# Antibody replacements against an HNH domain-containing protein

The starting design is an antibody Fv whose heavy and light chains both rest against the target, an HNH domain-containing protein from Campylobacterales. All structures and binding outcomes here are computed predictions, and none is measured in an experiment.

Target sequence: MQNSKTFGTCITCQRYTALTKHHLTPKKRHKKKTKKKIDNLDALIMVCRKCHDGIHDLYDERTLAEQFNTLEKIYADEALQKHFAWVGKCKK

Starting design: VH: EVQLVQSGPELKKPGASVKVSCKASGYTSTLFYVNWVRQAPGQGLEWMGWIFPFNGKTTYADDFKGRFVFSLDTSVSTAYLQISSLKAEDTAVYYCERESDDSNWGQGTLVTVSS VL: DIQVTQSPSSLSASVGDRVTITCITSTDMRVNTNWYQQKPGKVPKLLISGHSTRQPGVPSRFSGSGSGTDFTLTISSLQPEDVATYYCLQFAGNLKTFGQGTKVEIK

Backbone model:
């Protein structure tokens, strides 16, 4: 498989690495179809694969949509922060 | 399309301070890091650190801890680099670079420190 | 702390020559690399990300390779417009450091 094409600083673990997209807002909430990605940029965070997988490993989709639908809520959750801190210390 | 426009060149004496601005034009998200990169005349690129606009968190490379301070004014989509107690060796071009899908660089700001 | 060694510091080659530039990083961490081109008087431009991913619009004569802590940028057939200084940006975890650069000139 190809490597991720986007490299940058992961906003959850701060490693400079390949990034993935995590949607904070479920797609069924798209009432007005804006033709630009402005709204999606604020509803979208760029995180590395390990951080992204941890988000979905710790919480199911319903919990994510209801309780972790902003970056502030993700940063405030102790279980997520413990995972992100562990990822940030990975040598690999 | 986002463009980064930096403030103009500065001529300063040793001991003075300077504040370089880096304004993002067009739509911007606070979820992309802004890096600062230095290039002394005839020399290579040096990564100085970054600031995260969402929460103002900063990281500085070891050589840039102290006299170099990153800051933001999100109301005008502008990042700042302030250098205090200027020394001759601070003479350089200073770039801002926004991390995004397209990797976007400002045009650079020449700071000259001369007695 | 990442220590990066980029070589050579400069080179002069003829049009059509194969050019190679290397970056070696001293660390026990997994390393990856971006490659930048800076033409005289211009801002740096990202050529290669993640050691091998060519950016849109970058000619196919540019390629990146490597593994571990050793990475290489290759220009398979040097062209006059390739006169520039090339930099690696080595990154491992939250650490990143530019190599010192390689100035490429035409004979």
């Amino acid at each position: 498989m190809q490597n991720s094409k986007t490299f940058g600083t992961c906003i959850t673990c701060q490693r400079y690495t390949a990034l993935t997209k995590h949607h904070l807002t479920p797609k069924k909430r798209h009432k007005k179809k804006t033709k630009k990605k402005i709204d999606n940029l604020d509803a979208l965070i760029m995180v590395c694969r390990k951080c992204h997988d941890g988000i979905h490993d710790l919480y199911d989709e319903r919990t994510l949509a209801e309780q972790f639908n902003t970056l502030e809520k993700i940063y405030a959750d102790e279980a997520l922060q413990k995972h992100f801190a562990w990822v940030g210390k990975c040598k690999k | 399309e986002v463009q980064l426009v930096q403030s103009g060149p500065e001529l300063k004496k040793p001991g003075a301070s300077v504040k370089v601005s880096c304004k993002a034009s067009g739509y911007t998200s606070t979820l992309f890091y802004v890096n600062w990169v230095r290039q002394a005349p005839g020399q290579g690129l040096e990564w100085m650190g970054w600031i995260f606009p969402f929460n103002g968190k900063t990281t500085y490379a070891d050589d840039f801890k102290g006299r170099f301070v990153f800051s933001l004014d999100t109301s005008v989509s502008t990042a700042y680099l302030q250098i205090s107690s200027l020394k001759a060796e601070d003479t350089a071009v200073y770039y801002c670079e926004r991390e995004s899908d397209d990797s976007n660089w400002g045009q650079g700001t020449l700071v000259t420190v001369s007695s | 702390d990442i220590q990066v060694t980029q070589s050579p510091s400069s080179l002069s080659a003829s049009v059509g020559d194969r050019v190679t530039i290397t970056c070696i990083t001293s660390t026990d961490m997994r390393v990856n690399t971006n490659w930048y081109q800076q033409k005289p008087g211009k801002v740096p431009k990202l050529l290669i990300s993640g050691h091998s991913t060519r950016q849109p619009g970058v000619p196919s004569r540019f390629s990146g390779s490597g593994s571990g802590t050793d990475f290489t940028l290759t220009i398979s057939s040097l062209q006059p417009e390739d006169v520039a200084t090339y930099y690696c940006l080595q990154f491992a975890g939250n650490l990143k450091t530019f190599g010192q650069g390689t100035k490429v000139e035409i004979k």

Residues are numbered sequentially along each chain, without an antibody numbering scheme. Those marked heavy or light belong to the binder.

Heavy Y33, W50 and F52 cover the target's T9, I11 and Q14, and heavy F54 leans on a target helix at L71, E72 and Y75. Heavy E99 and K57 hydrogen-bond to target T9 and Q14, respectively. Light N34, F91, G93 and K96 gather around the target's strand residue Y16, while light D28 and R30 meet the target's tail at K91 and K92.

## Heavy L31Y

Q: What does heavy L31Y do in CDR-H1?

A: The modelled interaction gets weaker than in the starting design. The leucine only grazes a mostly hydrophobic target patch that includes I11, L44, I45 and L71. Tyrosine may be too bulky there, but this design has no reliable pose to show it.

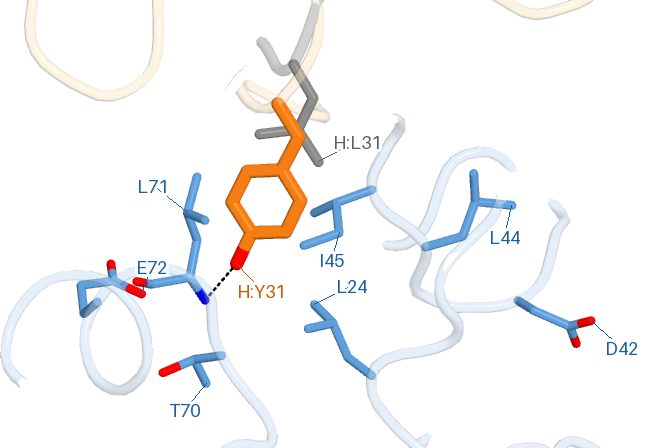
Heavy L31Y, with the old side chain gray, the new one orange, and target residues including D42, I45 and L71 blue. The close-ups each come from a single predicted structure, whose polar contacts are dashed; the text counts only contacts that most of the models share.

## Heavy Y33Q and F54Y

Q: How do heavy Y33Q in CDR-H1 and heavy F54Y in CDR-H2 fare together?

A: They make the modelled interaction much weaker, and the binder cannot be placed with confidence. Glutamine removes the ring lying on target T9 and I11, while tyrosine adds a hydroxyl to the ring against the target helix. Either could disturb nonpolar packing.

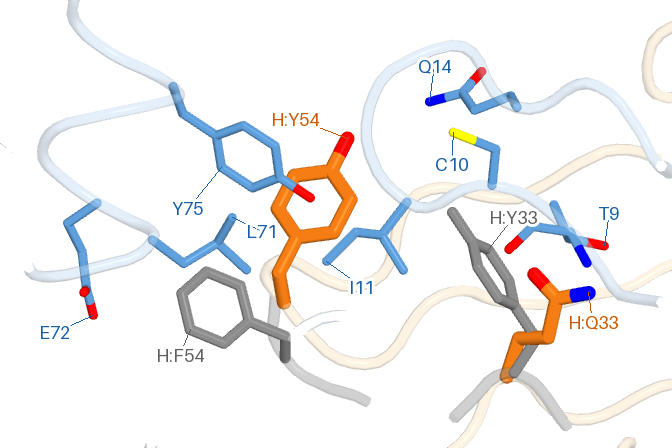
Heavy Y33Q and F54Y laid onto the earlier pose, near target T9, I11, L71 and Y75.

## Heavy Y33N

Q: What about heavy Y33N alone?

A: The modelled interaction gets much weaker, so the starting design remains the current lead. No trustworthy pose emerges, but a small, polar asparagine probably cannot cover target T9 and I11 as a ring does.

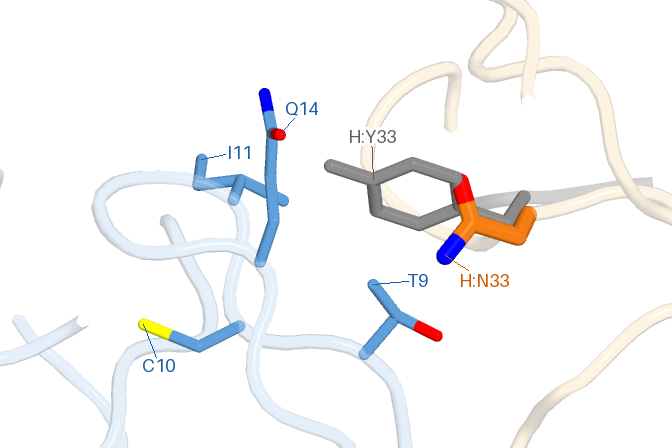
Heavy Y33N laid onto the earlier pose, beside target T9, C10, I11 and Q14.

## Light T53N

Q: What follows from light T53N in CDR-L2?

A: The modelled interaction stays about the same, and the replacement is not kept. Threonine brushes target K5, and asparagine brushes target K5 and F7. Exchanging small polar residues at so loose a contact seems to matter little.

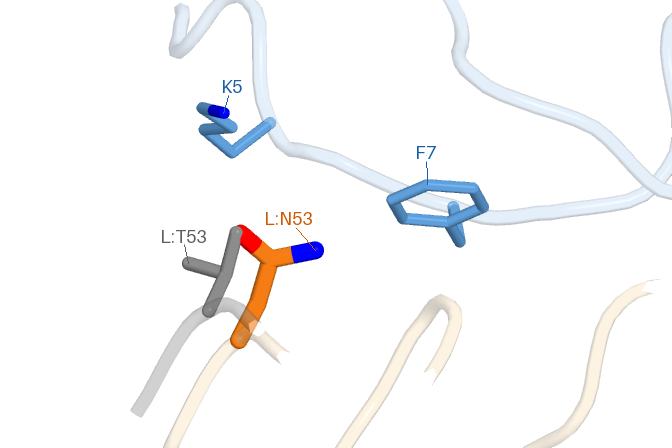
Light T53N beside target K5 and F7.

## Heavy F52Y

Q: What happens when heavy F52Y adds a hydroxyl in CDR-H2?

A: A much weaker modelled interaction results. The phenylalanine sits against target I11, whose side chain offers no hydrogen-bond partner. The hydroxyl may be crowded or costly to bury, though the new pose is too uncertain to tell.

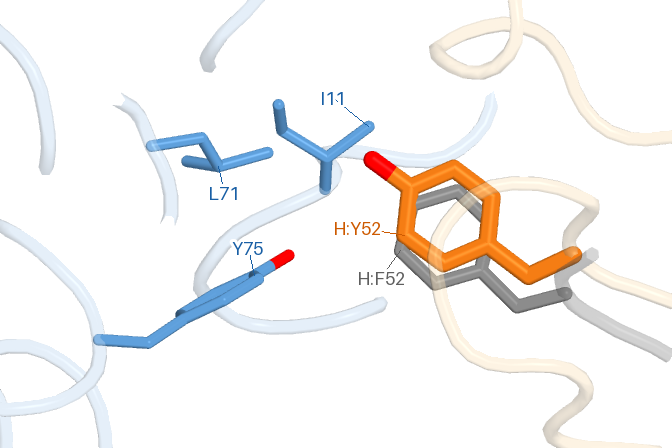
Heavy F52Y with target I11, L71 and Y75.

## Heavy Y33F and D101E

Q: How does heavy Y33F do alongside heavy D101E in CDR-H3?

A: The modelled interaction gets stronger, and this design becomes the current lead. Phenylalanine keeps the ring on target T9 and I11. Aspartate hardly reaches target T6, whereas glutamate, one carbon longer, rests against it and forms a hydrogen bond.

Elsewhere, heavy F52 gains packing with target Y75 and light N34 with target Y16, while light F91 loses it with target F7 and light K96 with target Y16. The new hydrogen bond is a plausible cause, but neither replacement can be credited alone.

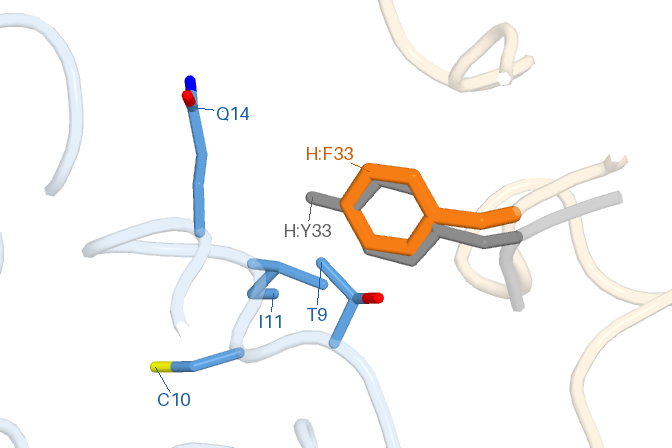
Heavy Y33F next to target T9, C10, I11 and Q14.

## Heavy F52I and F54L

Q: What comes of making two CDR-H2 residues aliphatic, with heavy F52I and F54L?

A: Compared with the current lead, the modelled interaction is much weaker, with no dependable pose. In the lead, heavy F52 meets target I11 and Y75, and heavy F54 meets target L71, E72 and Y75. Smaller, branched side chains probably fill that space less well than flat rings.

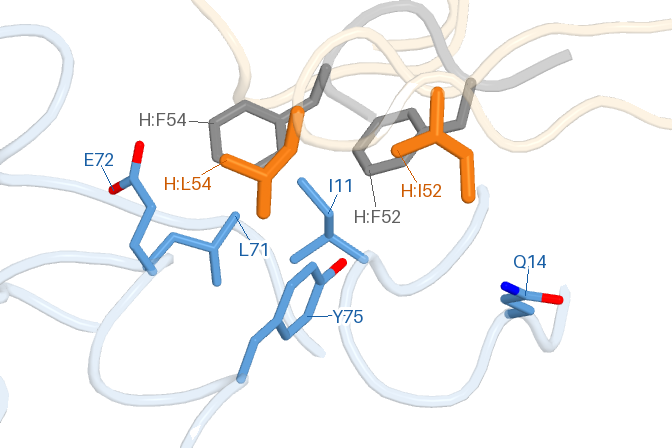
Heavy F52I and F54L among target I11, L71, E72 and Y75.

## Light N32I

Q: What is the effect of light N32I in CDR-L1?

A: It makes the modelled interaction stronger, and joins heavy Y33F and D101E in the current lead. Asparagine only skims target F7, Y16 and T17, while isoleucine settles against F7 and Y16. A nonpolar side chain likely suits these aromatic strand residues better, even though light N34 loses its packing with target Y16.

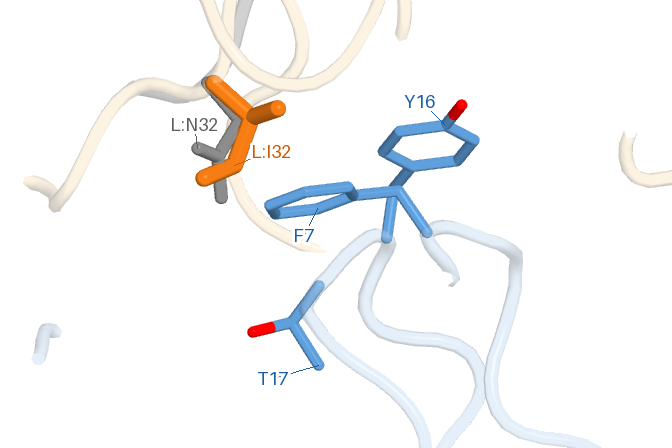
Light N32I with target F7, Y16 and T17.

## Heavy L31Y and light T53N

Q: How do heavy L31Y and light T53N behave together on this lead?

A: The modelled interaction weakens. The tyrosine presses against target D42, I45 and L71, and heavy Y27 gains contact with target L41. Light residue 53 trades packing against target K5 for a hydrogen bond to its backbone. These contacts do not explain the decline, though the earlier single replacements point toward heavy L31Y.

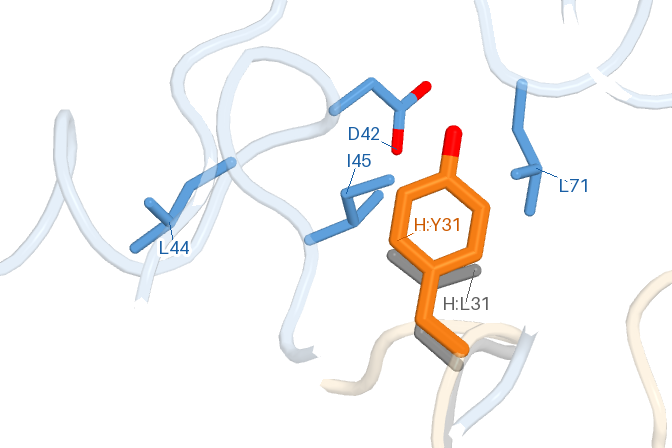
Heavy L31Y near target D42, L44, I45 and L71.

## Heavy L31Y and light R30D

Q: What if heavy L31Y comes with light R30D, a charge reversal in CDR-L1?

A: Again the modelled interaction gets weaker. The tyrosine lies against target I45 and L71. Aspartate loses arginine's hydrogen bond to target T17 but keeps the contacts with target K91 and K92, and heavy E99 loses its packing with target Y16. This design alone cannot separate the two replacements.

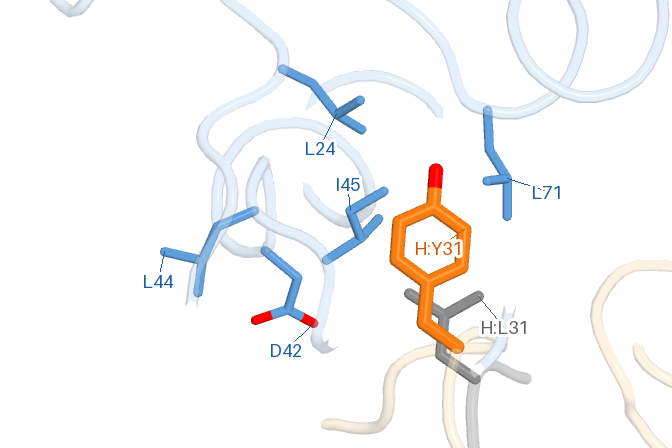
Heavy L31Y with target L24, D42, L44, I45 and L71.

## Heavy L31Y and light T53F

Q: And heavy L31Y paired with light T53F?

A: This pair also weakens the modelled interaction. Phenylalanine spreads over target S4, K5 and F7, where threonine meets only K5, and the tyrosine contacts target D42, I45 and L71. Heavy E99 again loses its packing with target Y16. Broader contact evidently does not ensure a better predicted fit.

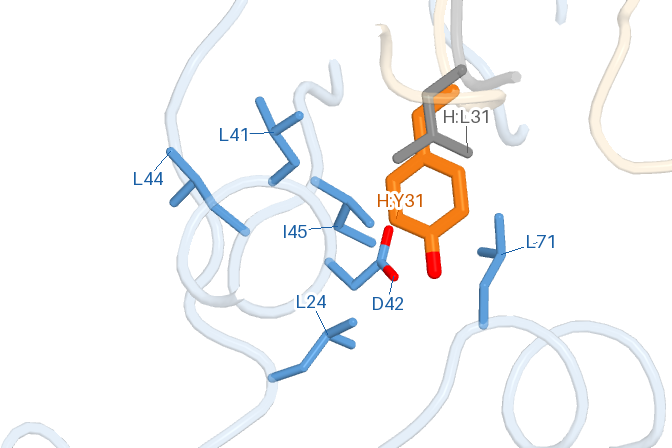
Heavy L31Y among target residues including L41, D42, I45 and L71.

## Heavy F52L

Q: What does heavy F52L do by itself?

A: The modelled interaction gets weaker. Leucine still lies against target I11, and heavy L31 now does too, so no lost contact accounts for the result. The flat ring may simply match this surface better.

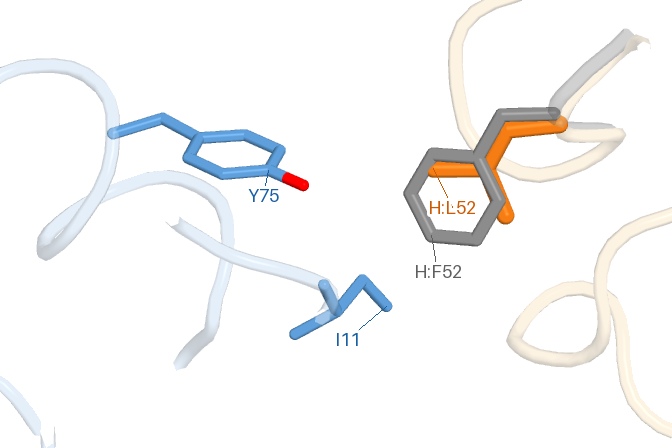
Heavy F52L beside target I11 and Y75.

## Light R30D

Q: How does light R30D fare alone?

A: The modelled interaction is essentially unchanged, and the current lead keeps its arginine. The hydrogen bond to target T17 disappears, but the backbone-to-backbone bond with target K91 and the packing against target K92 survive. Relying on the backbone may be why this position accepts either charge. The result also suggests that heavy L31Y causes the decline when the two are paired.

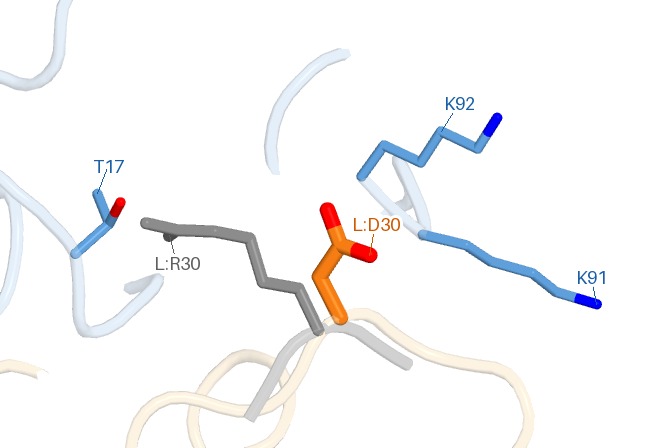
Light R30D with target T17, K91 and K92.

## Heavy F33L and F52L

Q: What happens with leucine at two positions, heavy F33L and F52L?

A: The modelled interaction becomes much weaker, and the binder's placement is uncertain. In the lead, both rings touch target I11, and heavy F33 also covers target T9. The drop exceeds that of heavy F52L alone, suggesting that the ring at heavy 33 matters too.

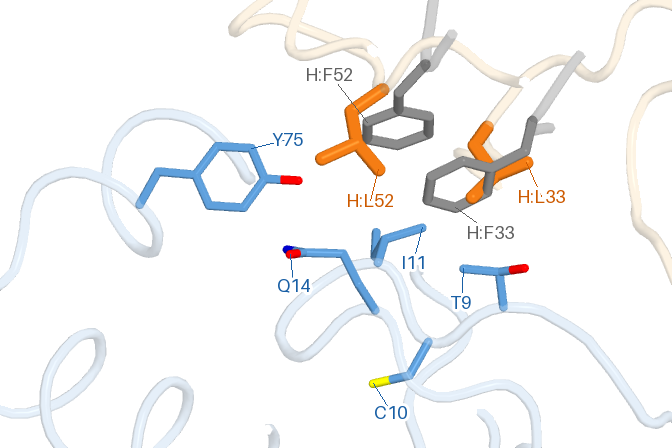
Heavy F33L and F52L around target T9, I11, Q14 and Y75.

## Heavy F54L

Q: What is the result of heavy F54L on its own?

A: It leaves the modelled interaction much weaker. Leucine keeps contact with target L71 and Y75 but loses E72. The broader phenylalanine probably spans this face of the helix in a way leucine cannot.

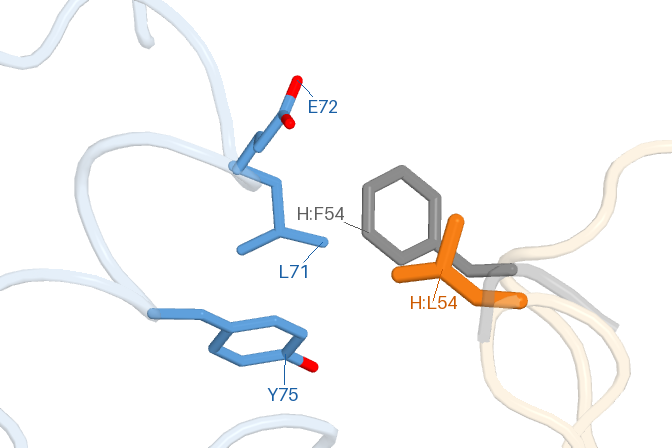
Heavy F54L against target L71, E72 and Y75.

## Heavy F33Y and light F91P

Q: What if heavy F33Y restores the tyrosine while light F91P puts proline in CDR-L3?

A: The modelled interaction gets weaker. Tyrosine keeps its contacts with target T9 and I11 and adds a hydrogen bond to the backbone of target C10. Proline still meets target Y16, now joined by light K96, while light D28 loses its packing with target K91. Proline may cover less surface or reshape the loop, but either replacement could be responsible.

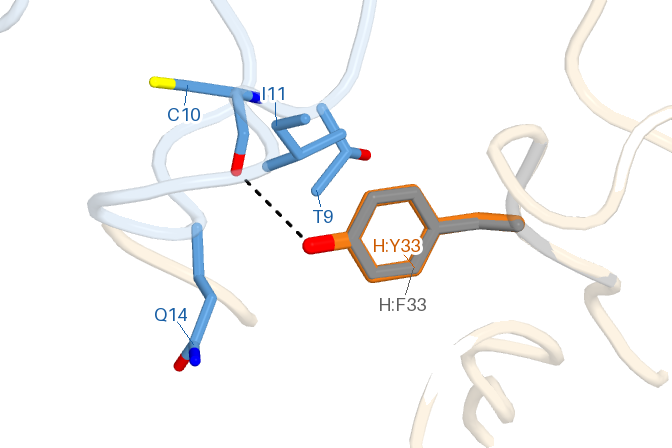
Heavy F33Y beside target T9, C10, I11 and Q14.

## Heavy F52Y and light G93N

Q: How does heavy F52Y combine with light G93N in CDR-L3?

A: The modelled interaction is much weaker, no credible pose appears, and the current lead stands. In the lead, heavy F52 touches target I11, and light G93 forms a backbone hydrogen bond with target Y16. Heavy F52Y alone causes a large drop in the starting design, so the asparagine's own effect is unknown.

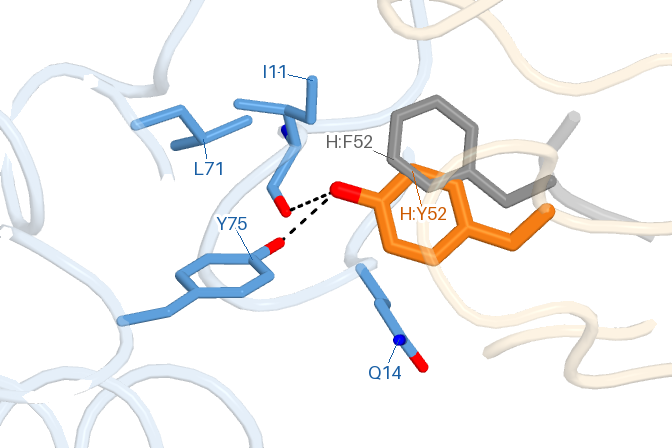
Heavy F52Y near target I11, Q14, L71 and Y75.

## The design with heavy Y33F, heavy D101E and light N32I

The best design overall carries these three replacements. Its modelled interaction is much stronger than that of the starting design, and its interface is predicted with moderate confidence.

Final design: VH: EVQLVQSGPELKKPGASVKVSCKASGYTSTLFFVNWVRQAPGQGLEWMGWIFPFNGKTTYADDFKGRFVFSLDTSVSTAYLQISSLKAEDTAVYYCERESEDSNWGQGTLVTVSS VL: DIQVTQSPSSLSASVGDRVTITCITSTDMRVITNWYQQKPGKVPKLLISGHSTRQPGVPSRFSGSGSGTDFTLTISSLQPEDVATYYCLQFAGNLKTFGQGTKVEIK

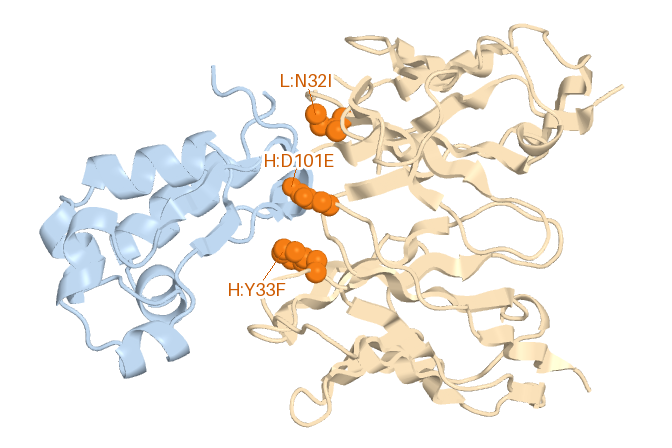
The whole final complex, with the target pale blue, the binder pale orange and the side chains that differ from the start as orange spheres.

## What this target wants from a binder

The predictions favor aromatic rings at heavy 33, 52 and 54, all phenylalanine in the best design, covering target T9, I11 and the helix face at L71, E72 and Y75. They also favor a nonpolar isoleucine at light 32 against target F7 and Y16. Glutamate at heavy 101 reaches target T6, although its benefit is seen only together with heavy Y33F.

Polar contacts surround this packing. Heavy E99 hydrogen-bonds to target T9, heavy K57 to target Q14, and light N34 and G93 to target Y16, while light D28 forms a salt bridge with target K91. These appear in both the starting and final designs, but none is tested alone. Light 30 tolerates aspartate and light 53 asparagine, without predicted gain.

The predictions disfavor asparagine at heavy 33, tyrosine or leucine at heavy 52, and leucine at heavy 54. They also disfavor tyrosine at heavy 31, where every design carrying it has a weaker modelled interaction, even when it touches more of the target.